# Side-chain replacements in a nanobody directed at a Vibrio iron-binding protein

## The starting design and its footprint

The starting design was a nanobody (VHH) of 116 residues, modelled against the iron-binding protein of a Vibrio ferric iron ABC transporter. All structures were computed, and every effect on binding was judged from them rather than measured. Residues are numbered sequentially along each chain shown, not by an antibody numbering scheme.

Target sequence: MCFNEAVAKQLDLPKPTSWEDLTNPVYQGHIAMPNPASSGTGYMQVSAWLQNMGEDKGWDYMADLHKNIAHYTHSGSKPCVQAGMGEVAIGISMASRGAKLKTQGAPLAVITPEGIGWESEAVG

Starting nanobody: EVQLVESGGGLVQAGGSLGLSCSASGLTVTINTMGWYRQAPGKQREFVARILIDGSTKYADTVKGRFTISRDNAKNTVYLQMNSLKPEDTAVYYCSSADSDDNFYWGQGTLVTVSS

The two are predicted to dock like this:
Amino acid sequence: MCFNEAVAKQLDLPKPTSWEDLTNPVYQGHIAMPNPASSGTGYMQVSAWLQNMGEDKGWDYMADLHKNIAHYTHSGSKPCVQAGMGEVAIGISMASRGAKLKTQGAPLAVITPEGIGWESEAVG
Amino acid sequence: EVQLVESGGGLVQAGGSLGLSCSASGLTVTINTMGWYRQAPGKQREFVARILIDGSTKYADTVKGRFTISRDNAKNTVYLQMNSLKPEDTAVYYCSSADSDDNFYWGQGTLVTVSS
Repeated sequence: MCFNEAVAKQLDLPKPTSWEDLTNPVYQGHIAMPNPASSGTGYMQVSAWLQNMGEDKGWDYMADLHKNIAHYTHSGSKPCVQAGMGEVAIGISMASRGAKLKTQGAPLAVITPEGIGWESEAVG
Repeated sequence: EVQLVESGGGLVQAGGSLGLSCSASGLTVTINTMGWYRQAPGKQREFVARILIDGSTKYADTVKGRFTISRDNAKNTVYLQMNSLKPEDTAVYYCSSADSDDNFYWGQGTLVTVSS
């Protein structure tokens, strides 16, 4: 996920350390996510949550997360871009998207919570 | 080939006004999110304002009511009108943009100095 440290400081938002942290009501209206129905990135993220949490907990997690989503995007790249532009504090996307934007100077931290289970290289 | 070029920075007295411009080339300001950040000496860069494709705006609390972001499609330019300026508004102001292909752009910045 992409975390805009400048906007988060201005909004007094904590830096998340897990996917479950994003269900904290403090994030309400501050998260963008790719729509799984229209985006391969969104579909893969749902699949990763279901695989890692199990189907029951994964769907419960997404129901809770939905309460904090400001909007769903048509493109998997837009959430991190929107975070970089200050539209949201958090953009859910692939780490490579956040890393690209950070290299381009966006005020983003790239957070890869729970690296075990979907990318063994990321857990290092 | 995307370039954002800020202009209009300078020295202004506290309580004064100053208008910044950001000329864009290689992208269209009405179909991309446009924004402004600023960075005071020795401080972290902070969000100032942004304007979405639909024209909706958002401002940092520290500038709300004093600053206005706008755009001109014909000139492909984004503006930041700064009124009631304070010494704490002294910073380098950066234009920013992001496109639908995951590219993020900054300008080189323009210095605004507000003297008391």

The nanobody lay across the target's Met85 and the neighbouring helices and loops. Binder residues Thr33, Ser96, Ala98 and Phe104 gathered around that methionine, while Leu52 rested against target Glu87. In the third binding loop, CDR3, Asp102 hydrogen-bonded to target Ser77, and Asn103 to target Lys100 and Gln104. The framework also took part: Tyr37 hydrogen-bonded to the target's Asn4 and Gly84 backbone, Phe47 covered its Val7 and Gly86, and Trp106 met its Gly105.

Each round altered the best design so far, termed the baseline, and was compared with it.

## Polar positions in the binding loops

In the first round, the predicted consequence of p.Asn32Glu was greatly strengthened binding. Asn32, in CDR1, had no steady partner, whereas the glutamate formed a salt bridge with Lys78 on a target helix. Its extra length and negative charge probably allowed it to engage the lysine. Elsewhere, binder Arg50 paired with target Glu87 as Leu52 left that residue, and binder Phe104 settled against target Gln104. This variant became the baseline.

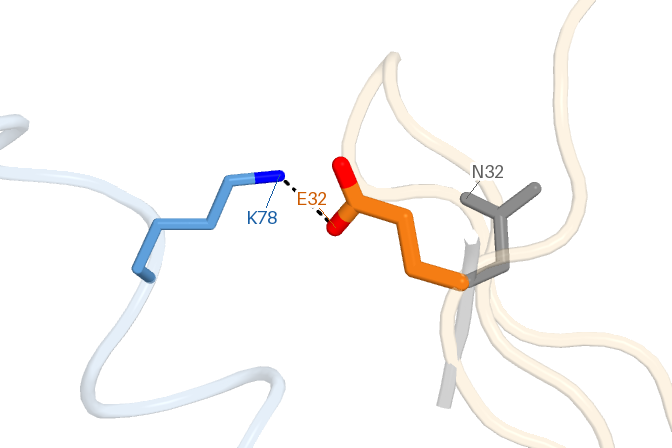
Close-up of p.Asn32Glu and target Lys78, with the old side chain in gray, the new one in orange and the target residue in blue. Only one of the repeated predictions is pictured each time, with dashes for its possible hydrogen bonds; some don't hold up in repeat predictions, and the text doesn't count them.

Introducing p.Lys58Glu into the binder sharply decreased its predicted affinity. Lys58, in CDR2, had hydrogen-bonded to the backbone of target Gly86 and Glu87, and the glutamate made no lasting contact. A carboxylate cannot donate hydrogen bonds to backbone carbonyls and may also have been repelled by Glu87. Lys58 was retained.

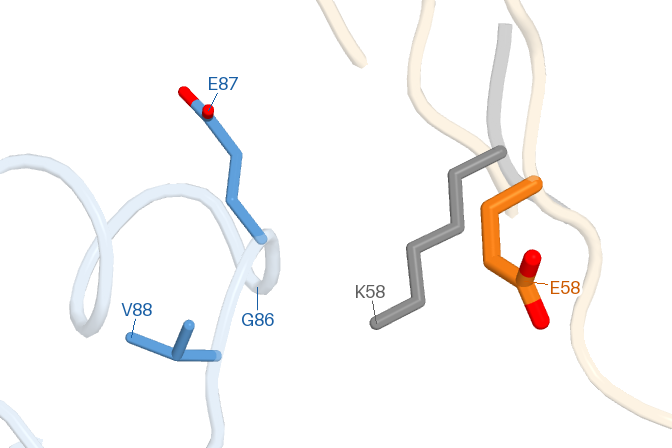
Close-up of p.Lys58Glu with target Gly86, Glu87 and Val88.

Computed affinity following p.Asp99Ile turned out much lower. Asp99, in CDR3, had only grazed target Lys78, and the isoleucine found no partner. Binder Phe104 also lost its contact with target Gln104, but these small changes hardly explained so large an effect. The replacement was discarded.

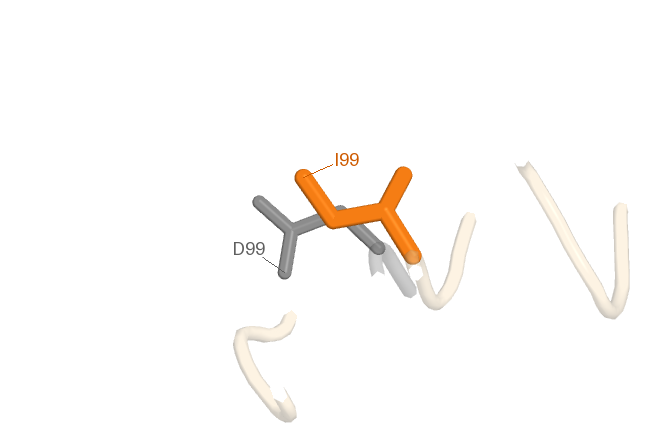
Close-up of p.Asp99Ile, with no target residue near enough to be drawn.

With p.Asp101Leu, affinity was expected to stay roughly where it was. Both side chains left this CDR3 position in marginal contact with target Lys100, so its charge appeared to matter little. The baseline was kept.

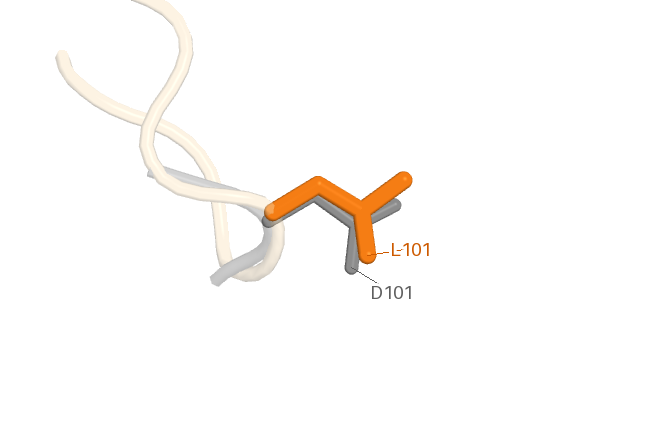
Close-up of p.Asp101Leu, without any target residue in drawing range.

In models of the complex, the p.Asp99Thr variant bound far less favorably than the baseline. The threonine merely brushed target Val81, and the salt bridges from binder Glu32 to target Lys78 and from binder Arg50 to target Glu87 disappeared. Both substitutes for Asp99 were uncharged and branched close to the backbone, suggesting that the aspartate, which was retained, supported either the loop's shape or the attraction to Lys78.

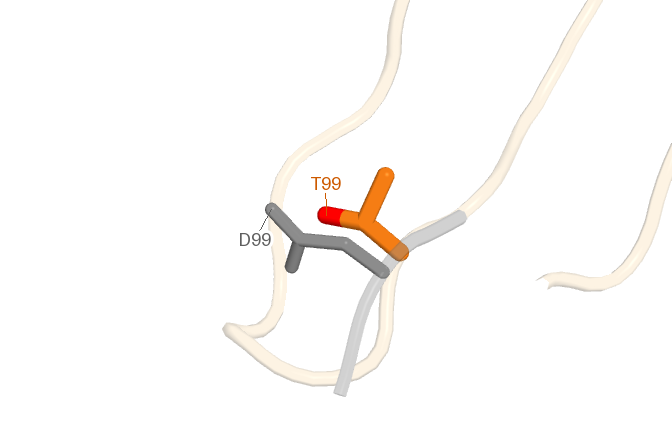
Close-up of p.Asp99Thr, for which no target residue lies close enough to be shown.

## The surface around the target's Met85

The predicted consequence of p.Leu52Tyr was severely weakened binding. Leu52, in CDR2, had no stable target contact in the baseline, yet with tyrosine the complex could not be modelled reliably. The larger ring may have been hard to accommodate in this arrangement, although no specific clash could be identified. It was not adopted.

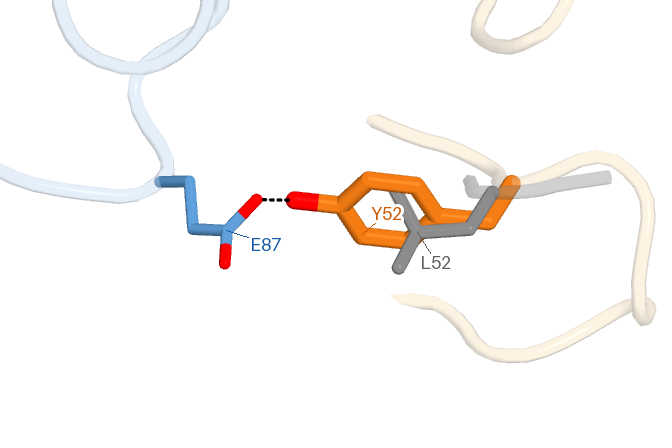
Close-up of p.Leu52Tyr beside target Glu87.

Introducing p.Ser96Gly + p.Asp101Ala + p.Phe104Leu into CDR3 decreased the predicted affinity. Gly96 largely gave up the serine's packing against target Met85, while Ala101 remained at the fringe of target Lys100. Leu104 kept the contacts with target Gly84 and Met85 and the backbone hydrogen bond to Gln104. It reached Leu101 of the target but no longer covered Gly105 and Ala106 as the aromatic ring had. Thinner packing was a plausible cause, though no single replacement could be blamed, and all were dropped.

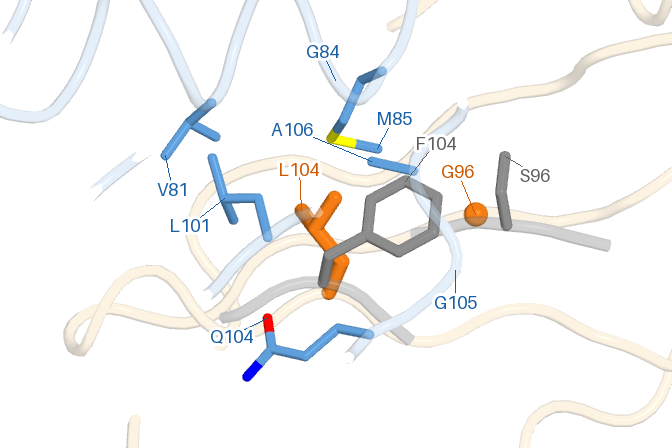
Close-up of p.Phe104Leu and p.Ser96Gly among target Val81, Gly84, Met85, Leu101, Gln104, Gly105 and Ala106.

Modelled affinity following p.Asp102Gly was essentially unchanged. In the baseline, this CDR3 aspartate hydrogen-bonded to target Ser77, formed a salt bridge with Lys78 and lay against Val81, whereas glycine made only glancing contacts. Exposed polar interactions can yield little once the cost of displacing water is paid, and binder Glu32 may have been partner enough for the lysine. With no gain, Asp102 stayed.

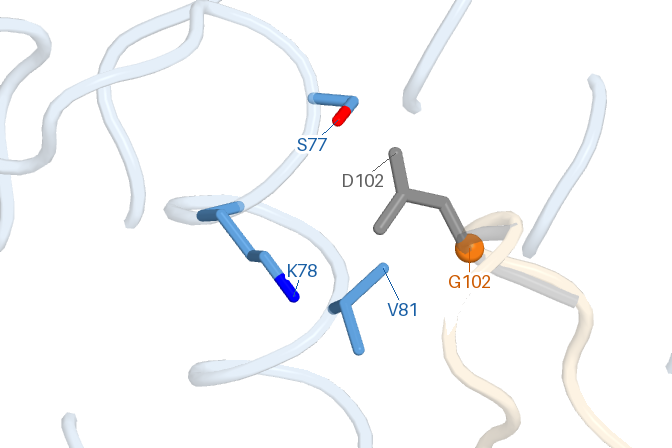
Close-up of p.Asp102Gly with target Ser77, Lys78 and Val81.

With p.Thr33Gln + p.Leu52Tyr + p.Ala98Trp, affinity was likewise expected to remain about level. Gln33 and Tyr52 both hydrogen-bonded to the backbone of target Met85. Trp98 extended the alanine's contact with Met85 to target Val81, Gly84, Leu101 and Ala106. However, the nanobody shifted, losing the Glu32 salt bridge and the hydrogen bonds of its Tyr37, so gains and losses may have cancelled. Tyrosine at position 52 was evidently tolerated in this altered setting. The baseline stood.

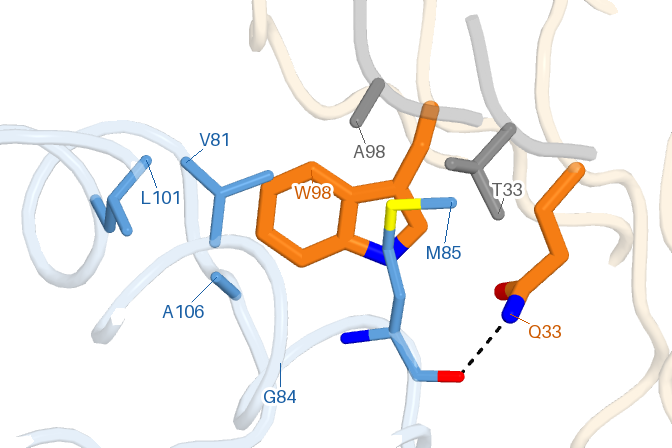
Close-up of p.Ala98Trp and p.Thr33Gln with target Val81, Gly84, Met85, Leu101 and Ala106.

In the models, the p.Met34Phe + p.Gly35Lys + p.Ser100Glu variant bound much less favorably than the baseline, and its placement on the target was uncertain. Binder Met34 and Gly35, in CDR1, had only skirted target Met85, as Ser100 had target Lys78. Added bulk near the methionine might have obstructed docking, but the effects could not be separated. The set was rejected.

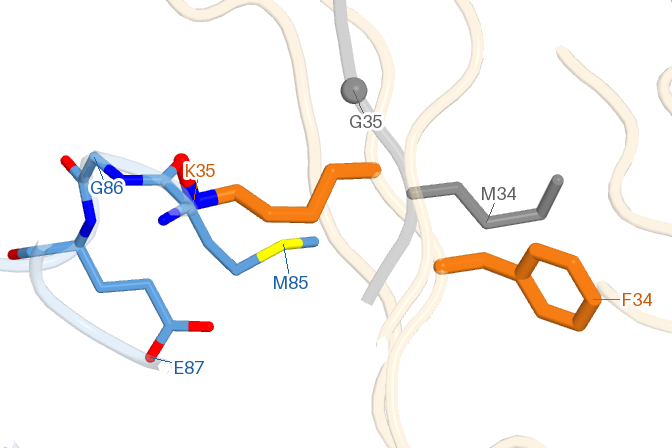
Close-up of p.Gly35Lys and p.Met34Phe facing target Met85, Gly86 and Glu87.

The computed consequence of p.Ile53Pro was a large loss of binding. Neither residue made steady contact with the target, yet binder Glu32 and Arg50 lost their salt bridges, and binder Lys58 its hydrogen bond to the target's Glu87 backbone. Proline restricts the backbone and may have reshaped CDR2, disturbing its neighbours. Ile53 was kept.

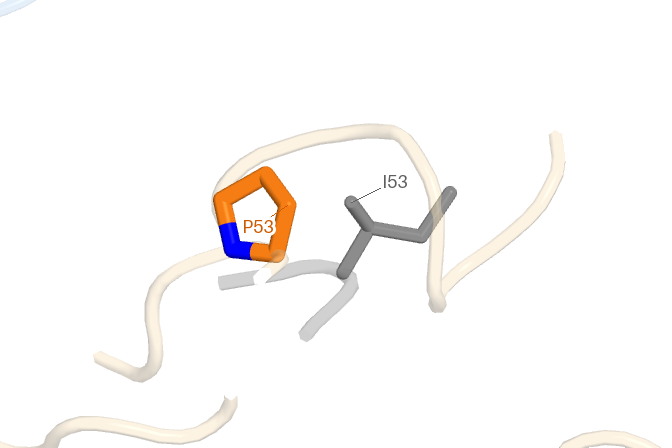
Close-up of p.Ile53Pro, with no target residue sufficiently close to appear.

Introducing p.Gly35Leu alone steeply decreased the predicted affinity and gave no dependable binding arrangement. Both a charged and a hydrophobic side chain at this position had now accompanied the same result. The binder's glycine, which was retained, probably left necessary room for target Met85.

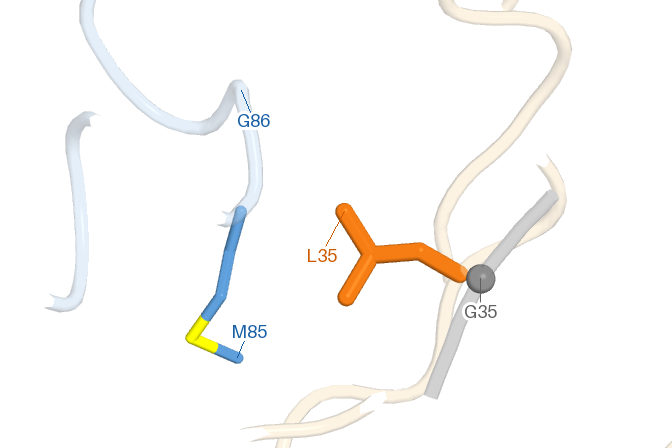
Close-up of p.Gly35Leu opposite target Met85 and Gly86.

## The face opposite the target's Met85 to Glu87

Predicted affinity following p.Leu52Thr turned out higher. Like the leucine, the threonine had no steady target contact, and the only addition was distant packing of binder Asn103 against target Gln104. A smaller, polar residue may have suited this edge of the site in the existing arrangement, but the contacts did not establish why. The variant became the baseline.

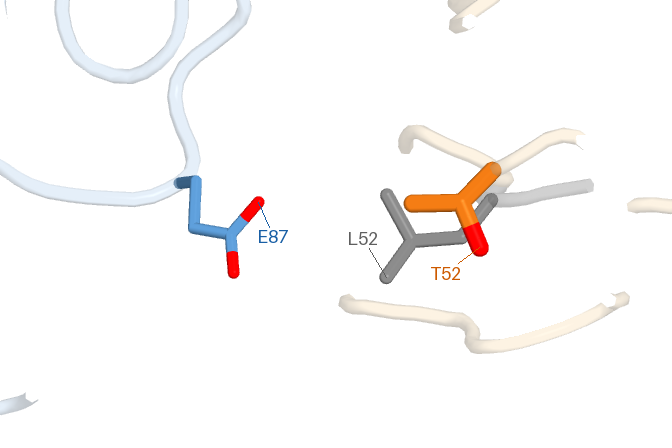
Close-up of p.Leu52Thr near target Glu87.

With p.Thr33Pro + p.Arg50Leu + p.Ser97Leu, affinity was expected to increase. Pro33 preserved the packing against target Met85, and Leu97 touched it as lightly as the serine had. Leu50, in CDR2, exchanged the arginine's salt bridge for packing against target Gly86 as well as Glu87. In the framework, Arg45 took over from Trp106 the hydrogen bond to the target's Gly105 backbone and lay against its Pro107. Binder Lys58 also gained a bond to the target's Gly86 backbone. A closer fit may have outweighed the lost charge pair, although credit belonged only to the combination, which was carried forward as the baseline.

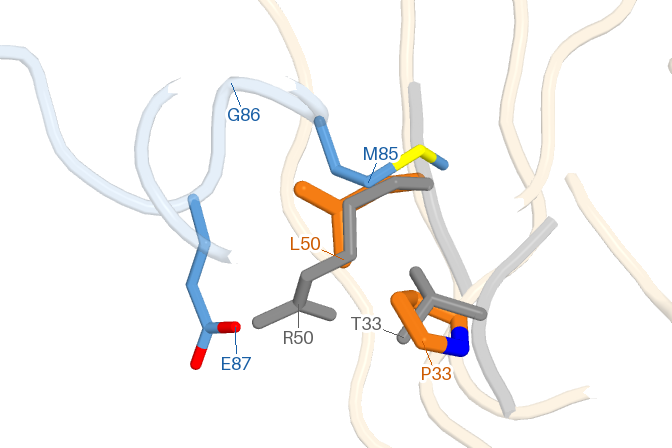
Close-up of p.Arg50Leu and p.Thr33Pro with target Met85, Gly86 and Glu87.

In the modelled complex, the p.Glu32Asn + p.Leu50Arg + p.Leu97Ser variant bound far less favorably than this baseline. Restoring these original residues removed the salt bridge to target Lys78, and Arg50 only grazed target Met85 and Glu87 without recovering its own bridge. Ser97 remained peripheral, and the framework contacts of Arg45 vanished. The result agreed with the first round on the value of Glu32, without isolating it. The reversions were discarded.

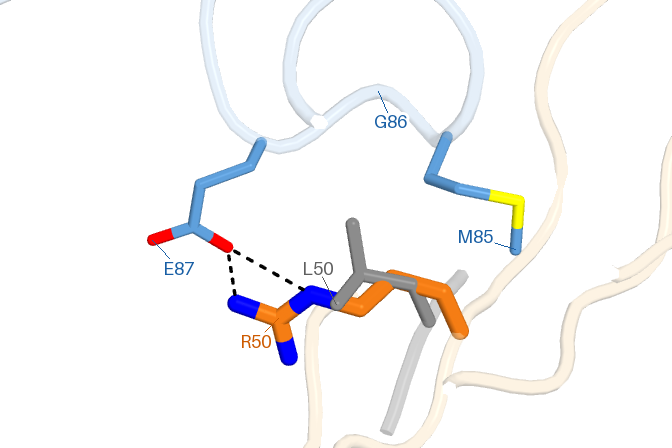
Close-up of p.Leu50Arg with target Met85, Gly86 and Glu87.

The predicted consequence of p.Leu97Val + p.Ala98Tyr + p.Ser100Asp was greatly weakened binding. Val97 stayed marginal to target Met85, Tyr98 added packing against target Val81, and Asp100 lost the serine's faint contact with target Lys78. Binder Arg45 again disengaged, and binder Phe104 lost its packing against target Gln104. The larger ring may have displaced the binder, but the other replacements could equally have contributed. None was kept.

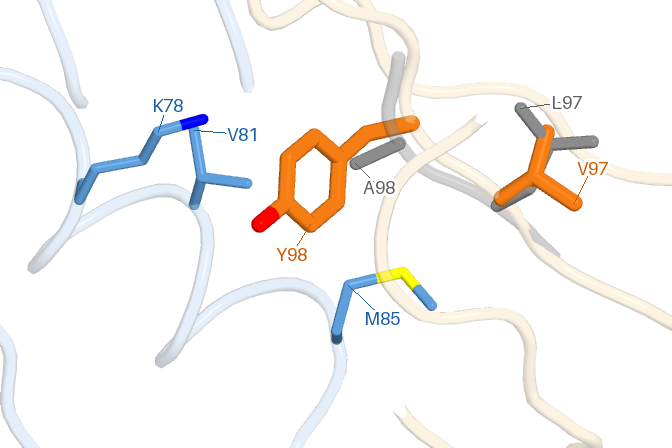
Close-up of p.Ala98Tyr and p.Leu97Val with target Lys78, Val81 and Met85.

## The resulting interface

The best design overall carried p.Asn32Glu + p.Thr33Pro + p.Arg50Leu + p.Leu52Thr + p.Ser97Leu. Its interface was modelled with confidence, and it was predicted to bind far better than the starting nanobody.

Final sequence: EVQLVESGGGLVQAGGSLGLSCSASGLTVTIEPMGWYRQAPGKQREFVALITIDGSTKYADTVKGRFTISRDNAKNTVYLQMNSLKPEDTAVYYCSLADSDDNFYWGQGTLVTVSS

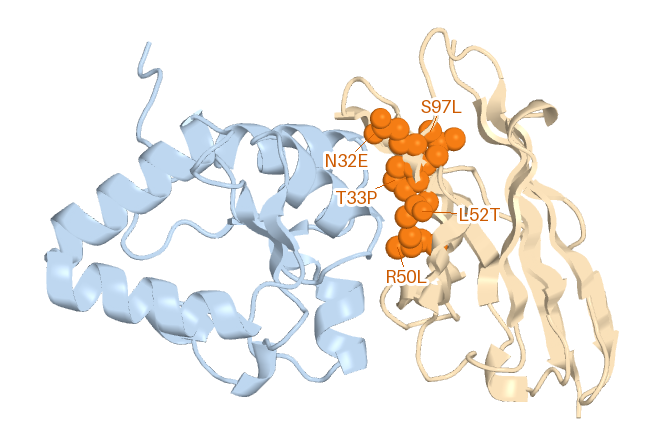
The whole final complex, with the target in pale blue, the binder in pale orange and side chains that differ from the start as orange spheres.

The predictions favored an acidic residue at binder position 32, opposite target Lys78, and a hydrogen-bond donor such as lysine at position 58, facing the backbone of target Gly86 and Glu87. Around target Met85 they favored compact residues, namely Pro33, Gly35, Ser96 and Ala98, with the aromatic Phe104 alongside. Thr52 was preferred on its own, whereas Pro33, Leu50 and Leu97 were supported only as a group. Framework Tyr37, Arg45 and Phe47 completed the modelled interface, though none was varied.

The predictions argued against added bulk at binder position 35, negative charge at 58, proline at 53, an unaccompanied tyrosine at 52, and isoleucine or threonine in place of Asp99. Positions 101 and 102 were more forgiving. Overall, the models favored a close fit around the target's methionine, flanked by an acid toward its Lys78 and a donor toward its Gly86–Glu87 loop.